# Nanobody design review: HTH cro/C1-type domain-containing protein

The target is an HTH cro/C1-type domain-containing protein.

Target sequence: MRRYDYSKLRGKIKEKLGTEGIFANKIGRTQNFVSKVFNNGTYFGQEDIARSAEILGIPVNEIGIYFFTSEVHKKETLK

Starting nanobody, numbered sequentially along its chain: DVQLVESGGGLVQPGGSLRLSCAASESISGILFLAWYRQGPGEQRELVAVISIDGSTYYADSVKGRFTISRDNAKNMVYLLMSNLRPEDTAVYYCNRVNAEPWGQGTQVTVSS

Here is the predicted structure of the unmutated complex.
């Protein structure tokens, strides 16, 4: 599976909840599960995304930028 | 347990169009997110498009403006309309409920002159 960039989601968690531990608890998951997702070791399912969006106030039409942004490594300059 | 079966793939010339279909074994009207993924030769599977229960859509940057995802809840179908196809779009395309095992067999799309 291609890797995802969660930096926008993690920023929203910090803004709304303060810690990823609080976020994990509110979506009914462990801190280890959430940490593993953010390191692309596992993935959020449908219910995880739905609960996250509700808790963080993310509109359904913005789900993609928080949960599905691909991690892209561009080779911009060789110096 | 909803089973999703992909079809409609084929050989297309660059610049061509193709519509993929995804038939669900059960009602999709309550499914929050339905998605198309693809996996090219020697590549990892990547998200292509998502459609939410309210009809909102998301597209990978590589396909924006060329691909359209849609859902027909009455027919239990998800579609991917692909336009202006490029060789880089060559892949096996999968329909899925977002990271849900098991994955289907997919449908092969080959864009070649």
């Amino acid at each position: 599976m291609r890797r995802y960039d969660y930096s926008k989601l993690r920023g929203k968690i910090k803004e709304k909840l303060g810690t990823e531990g609080i976020f994990a608890n509110k979506i009914g998951r462990t801190q280890n599960f959430v940490s593993k997702v953010f390191n692309n070791g596992t993935y959020f399912g449908q219910e995880d995304i739905a609960r996250s969006a509700e808790i963080l106030g993310i509109p359904v039409n913005e789900i993609g930028i928080y949960f599905f942004t691909s991690e892209v490594h561009k080779k911009e300059t060789l110096k | 347990d909803v089973q999703l079966v992909e079809s409609g793939g084929g050989l297309v010339q660059p610049g061509g169009s193709l519509r993929l279909s995804c038939a669900a074994s059960e009602s999709i009207s309550g499914i929050l997110f339905l998605a198309w993924y693809r996996q090219g030769p020697g590549e990892q599977r990547e998200l292509v498009a998502v459609i939410s229960i309210d009809g909102s859509t998301y597209y990978a940057d590589s396909v924006k403006g060329r691909f359209t995802i849609s859902r027909d809840n009455a027919k239990n179908m998800v579609y991917l309309l692909m336009s202006n196809l490029r060789p880089e779009d060559t892949a096996v395309y999968y329909c899925n409920r977002v990271n849900a095992e098991p994955w289907g067999q997919g449908t092969q799309v080959t864009v070649s002159s």

All structures and changes in binding described here are computational predictions, not laboratory measurements.

## 1. V50I, D54L and S56N

Together, the CDR2 replacements V50I, D54L and S56N are computed to be strongly unfavorable. In the starting binder, V50 rests against target F68, D54 against target V60 and S56 against target N61. The candidate cannot be placed reliably on the target, so its contacts offer no explanation. The starting design remains the incumbent.

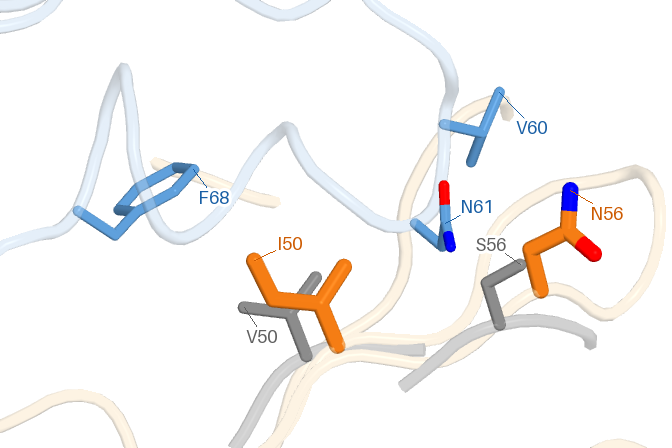
S56N and V50I near target V60, N61 and F68, with old side chains in gray, new ones in orange and target residues in blue. Each close-up shows one of several predicted models, with close polar atoms joined by dashes; the text follows the consensus of the predictions, so the two can differ.

## 2. V50L and S52W

Pairing V50L with S52W is computed to be highly unfavorable, and the incumbent stays. Binder V50 meets target F68, while S52 only grazes target V60. Both replacements add bulk and may crowd this part of CDR2, but there is no trustworthy model of the complex to confirm it.

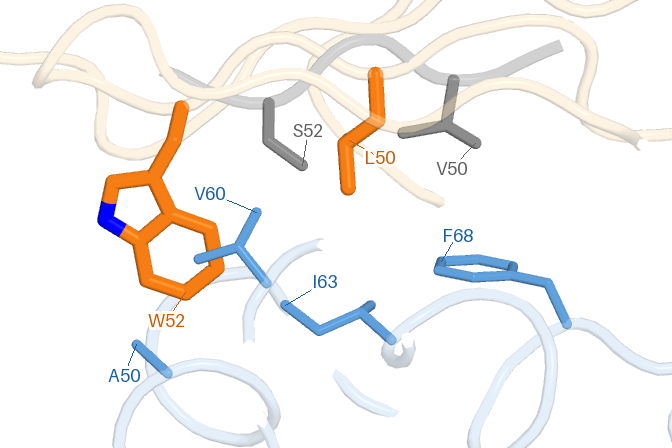
S52W and V50L beside target A50, V60, I63 and F68.

## 3. F33R and Y58N

The candidate carrying F33R and Y58N is computed to be very unfavorable and is dropped. In the incumbent, F33 of CDR1 lies against target Q46, I49 and I63, and Y58 of CDR2 covers target G64 and F68. Trading both rings for charged or polar groups plausibly deprives a largely nonpolar surface of its partners, although the new binding geometry is uncertain.

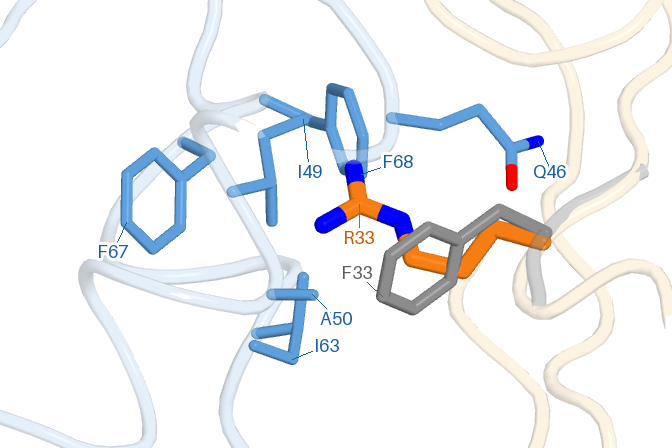
F33R, superimposed on the incumbent's pose, among target Q46, I49, I63 and F68.

## 4. L32K and V98I

L32K in CDR1 and V98I in CDR3 are computed to be favorable, and this candidate becomes the incumbent. Binder K32 keeps the backbone hydrogen bond to target Q46, adds a salt bridge to target E47 and touches target A50, which binder F33 now also reaches. The larger I98 retains target F68 and extends to target G45. Charge pairing and fuller packing may both contribute, but their shares cannot be separated.

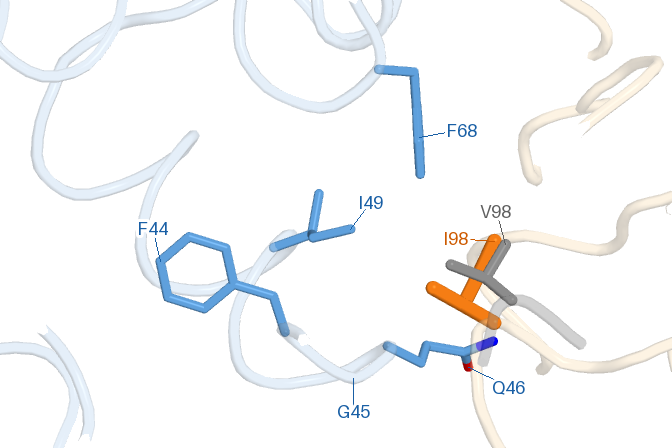
V98I alongside target G45, Q46, I49 and F68.

## 5. S52Y, I53N and Y58F

As a set, S52Y, I53N and Y58F are computed to be unfavorable, leaving the incumbent in place. Binder Y52 settles against target V60, which serine only brushes, and F58 preserves the contacts with target G64 and F68. Binder position 53 has no stable partner before or after. The one visible loss lies between binder S56 and target N61, and it does not clearly account for the result.

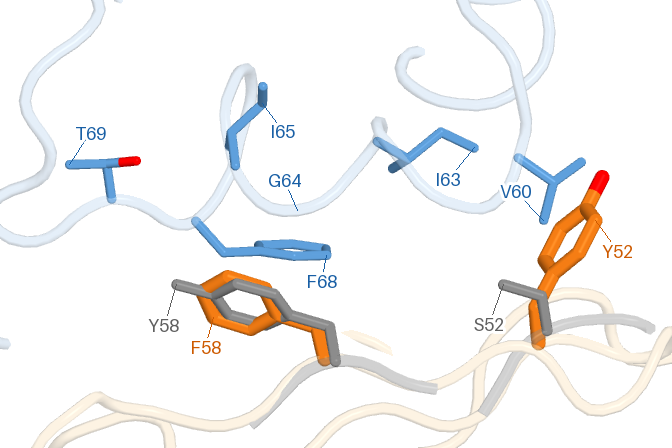
Y58F and S52Y with target V60, I63, G64 and F68.

## 6. R97Y and I98P

Changing CDR3 with R97Y and I98P is computed to be severely unfavorable, so neither is kept. Binder R97 makes a backbone hydrogen bond to target Q46, whereas Y97 finds no lasting contact. P98 still meets target F68 but gives up target G45. Proline restricts the backbone and may reshape the loop, though the tyrosine could be equally responsible.

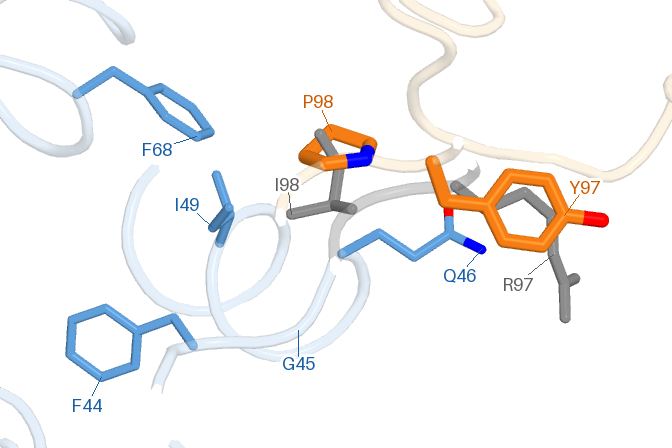
I98P and R97Y near target G45, Q46 and F68.

## 7. V50Y, D54N and R97P

With V50Y, D54N and R97P, the outcome is computed to be strongly unfavorable, and the incumbent stands. Binder Y50 hydrogen bonds to the backbone of target V60 and G64 and touches target I63 and F68, while P97 keeps the backbone bond to target Q46. However, binder N54 loses target V60, Y58 loses target F68, and S56 shifts from target N61 to V60. The tyrosine may gain its contacts at its neighbors' expense, or the proline may strain CDR3.

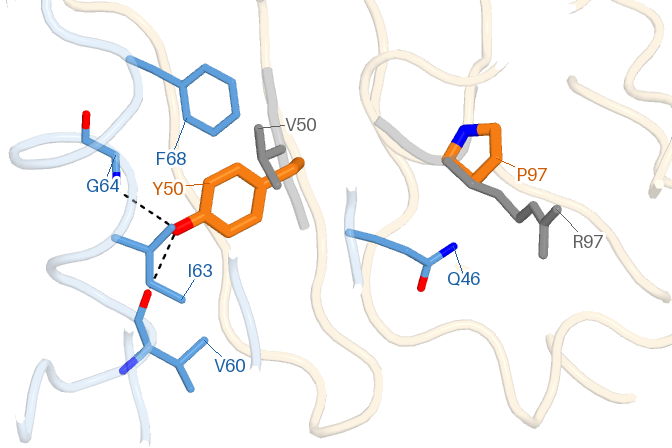
V50Y and R97P with target Q46, V60, I63, G64 and F68.

## 8. S52D, R97N and I98F

The combination of S52D, R97N and I98F is computed to be very unfavorable and is discarded. In the incumbent, S52 skims target V60 and I63, R97 bonds to target Q46, and I98 sits against target G45 and F68. No dependable bound arrangement emerges for the candidate. A carboxylate beside nonpolar residues and an oversized ring at binder position 98 are possible causes.

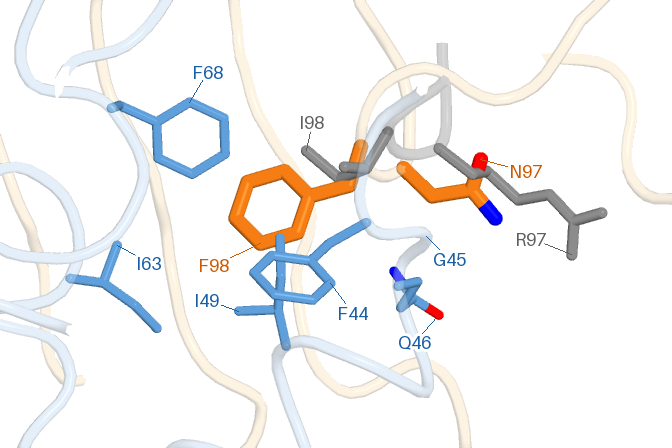
I98F and R97N beside target G45, Q46, I49 and F68.

## 9. S52Y, Y58F and R97V

S52Y, Y58F and R97V are computed to be favorable, and all three enter the incumbent. Binder Y52 now spans target V60, I63 and F68 and hydrogen bonds to the backbone of target G64, a good match for a ring with a polar tip. F58 holds target G64 and F68. Binder V97 packs against target Q46 in place of the earlier backbone bond.

Nearby, binder F33 gains target F68, I98 gains target I49, and K32 adds packing against target E47. In exchange, F33 loses target A50 and its backbone bond to target Q46, and S56 leaves target N61. Candidate 5 has the same aromatic replacements with I53N instead of R97V, so their value appears to depend on context. The compact valine may let them seat better.

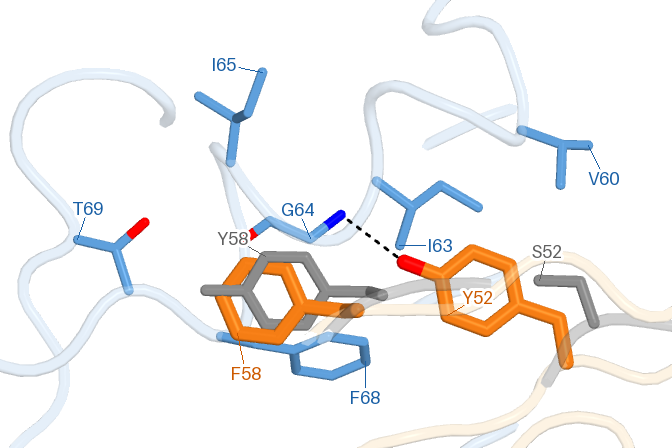
Y58F and S52Y among target V60, I63, G64 and F68.

## 10. F33M and V97Y

Introducing F33M and V97Y is computed to be highly unfavorable, and the incumbent is retained. Binder M33 keeps target Q46 and I49, adding A50 and a backbone bond to Q46, but no longer reaches target I63 or F68. Y97 lacks a stable partner, as in candidate 6. Binder K32 also loses target A50, and I98 loses target I49, suggesting looser packing across both loops.

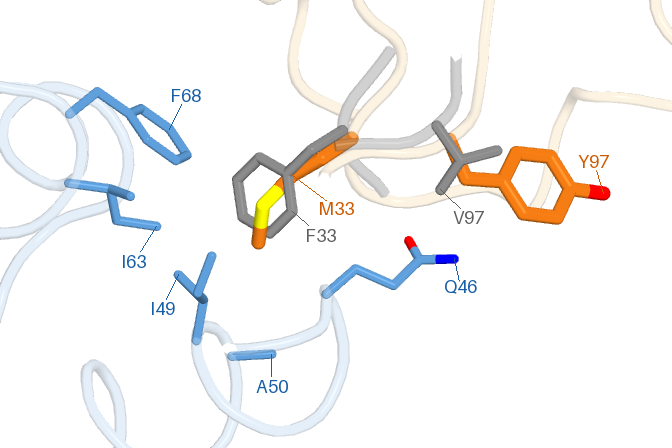
F33M and V97Y near target Q46, I49, A50, I63 and F68.

## 11. I31Y and K32N

The CDR1 pair I31Y and K32N is computed to be sharply unfavorable and is not carried forward. Either residue at binder position 31 makes only glancing contact with target Q46. Binder N32 keeps the backbone bond to Q46 and leans against it, but forfeits target A50 and the salt bridge to target E47. Losing lysine's reach and charge is the likelier cause, though it is not tested alone.

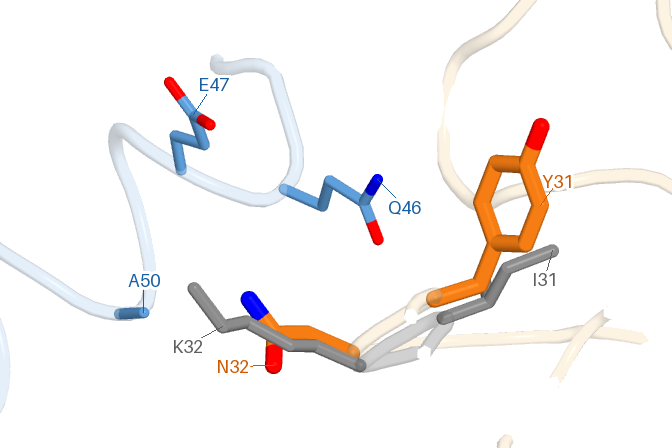
K32N and I31Y beside target Q46, E47 and A50.

## 12. I53N and S56T

A candidate with I53N and S56T is computed to be favorable and takes over as the incumbent. Binder S56 scarcely reaches target V60, whereas threonine, with its extra methyl group, packs against it. Binder position 53 still has no steady partner. The added nonpolar contact is a reasonable explanation, but an indirect effect of N53 on CDR2 remains possible.

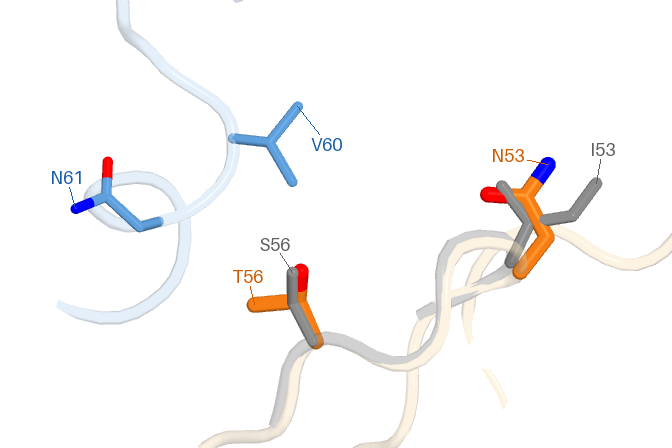
S56T and I53N with target V60 and N61.

## 13. F33Y and Y52S

F33Y combined with the reversion Y52S is computed to be strongly unfavorable, so the incumbent holds. Binder S52 only brushes target V60, giving up the tyrosine's packing and its bond to target G64. Y33 retains target Q46, I49 and I63 but exchanges target F68 for A50. Binder N99 loses target Y4, while T56 gains target N61. The withdrawal of two rings from target F68 probably matters.

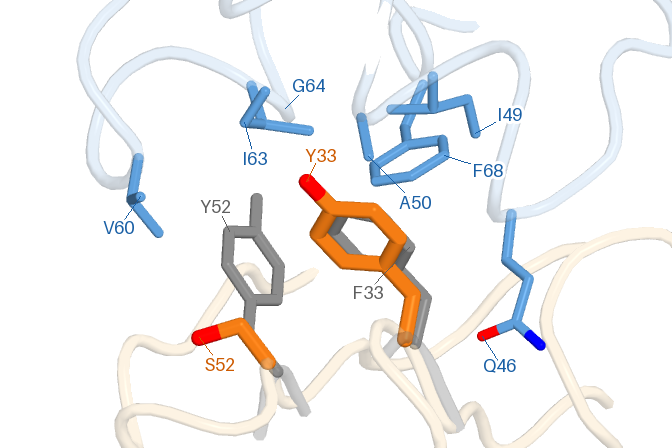
F33Y and Y52S among target Q46, I49, V60, I63, G64 and F68.

## 14. I31W, D54E and I98T

Taken together, I31W, D54E and I98T are computed to be severely unfavorable and are set aside. Binder I31 and D54 are marginal to the incumbent's interface, but I98 nestles against target Q46, I49 and F68. A smaller, polar threonine would seem ill suited there, although the candidate's placement is too uncertain to show this.

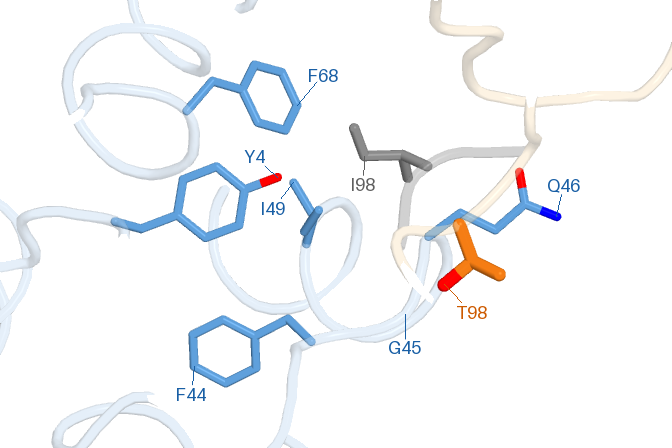
I98T, overlaid on the incumbent's pose, near target F44, Q46, I49 and F68.

## 15. Y52R, I98V and N99Y

For Y52R, I98V and N99Y, the result is computed to be very unfavorable, and the incumbent is unchanged. Binder N99 ordinarily hydrogen bonds to target Y4 and the backbone of target F44 while lying against target Y4 and Y43. Binder Y52 and I98 both contact target F68. Altering three well-engaged positions leaves no credible model of the complex, and no single replacement can be blamed.

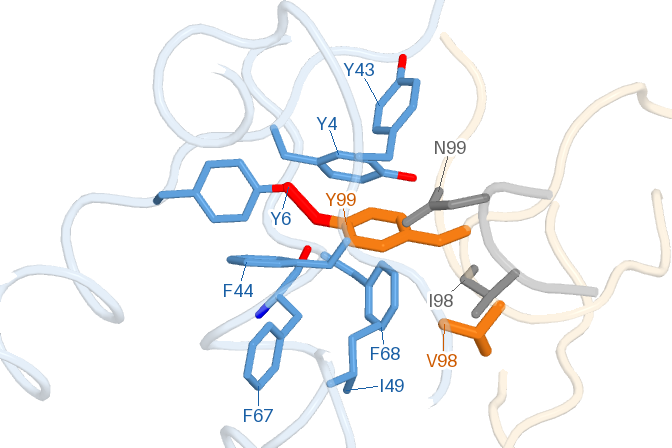
N99Y and I98V beside target Y4, Y43, F44, I49 and F68.

## 16. F33I and F58Y

The replacements F33I and F58Y are computed to be unfavorable and are not adopted. Binder I33 touches target Q46 and I49 and makes a backbone bond to Q46, but falls short of target I63 and F68. Y58 keeps the same partners as phenylalanine. Binder Y52 loses target F68 and its bond to target G64, and N99 loses its bond to target Y4, while T56 gains target N61. The F33 ring may therefore help position Y52.

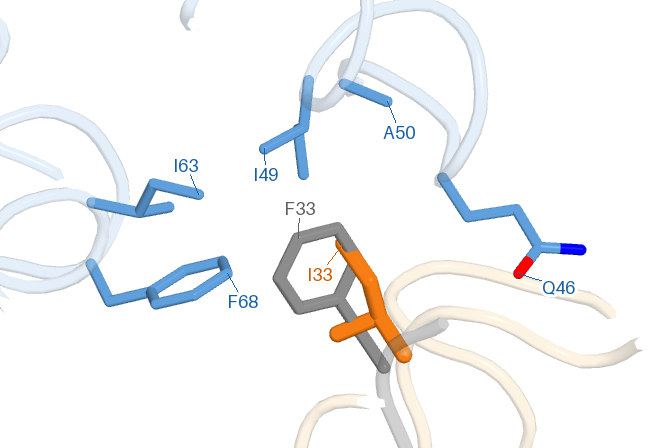
F33I with target Q46, I49, A50, I63 and F68.

## The resulting design

Candidate 12 is the best overall and is computed to be far more favorable than the starting nanobody. It carries L32K, S52Y, I53N, S56T, Y58F, R97V and V98I.

Final sequence: DVQLVESGGGLVQPGGSLRLSCAASESISGIKFLAWYRQGPGEQRELVAVIYNDGTTFYADSVKGRFTISRDNAKNMVYLLMSNLRPEDTAVYYCNVINAEPWGQGTQVTVSS

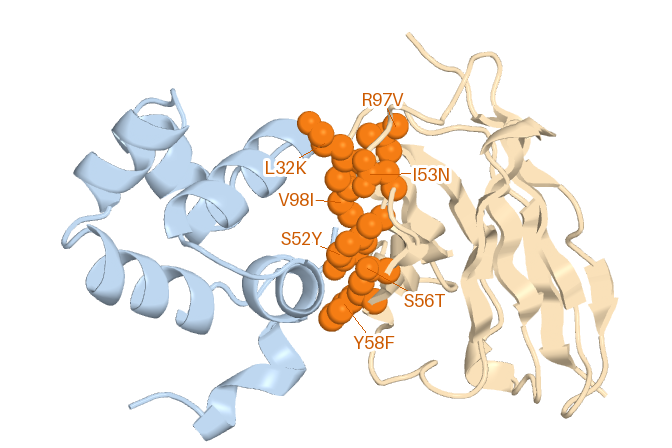
The whole final complex, with the target in pale blue, the binder in pale orange and side chains that differ from the start as orange spheres.

## What the predictions favor

The predictions favor nonpolar coverage of target F68 and the adjoining I49, V60 and I63. The binder supplies it with rings at F33, Y52 and F58, aliphatic side chains at L47, V50 and I98, and a small branched T56. The Y52 and F58 pair is favorable only in the company of a compact V97.

Polar contacts complete the modelled interface: a long, positive K32 for target E47, the Y52 bond to target G64, and a hydrogen-bonding N99 for target Y4 and F44. Binder framework residues Y37, Q44, R45 and E46 hold target M1 and R2, and remain untested.

Because every candidate combines replacements, the cautions are inferences. The predictions argue against replacing binder F33, enlarging V50, putting a charge at position 52, placing tyrosine at 97 or proline at 97 or 98, and giving up the lysine at 32.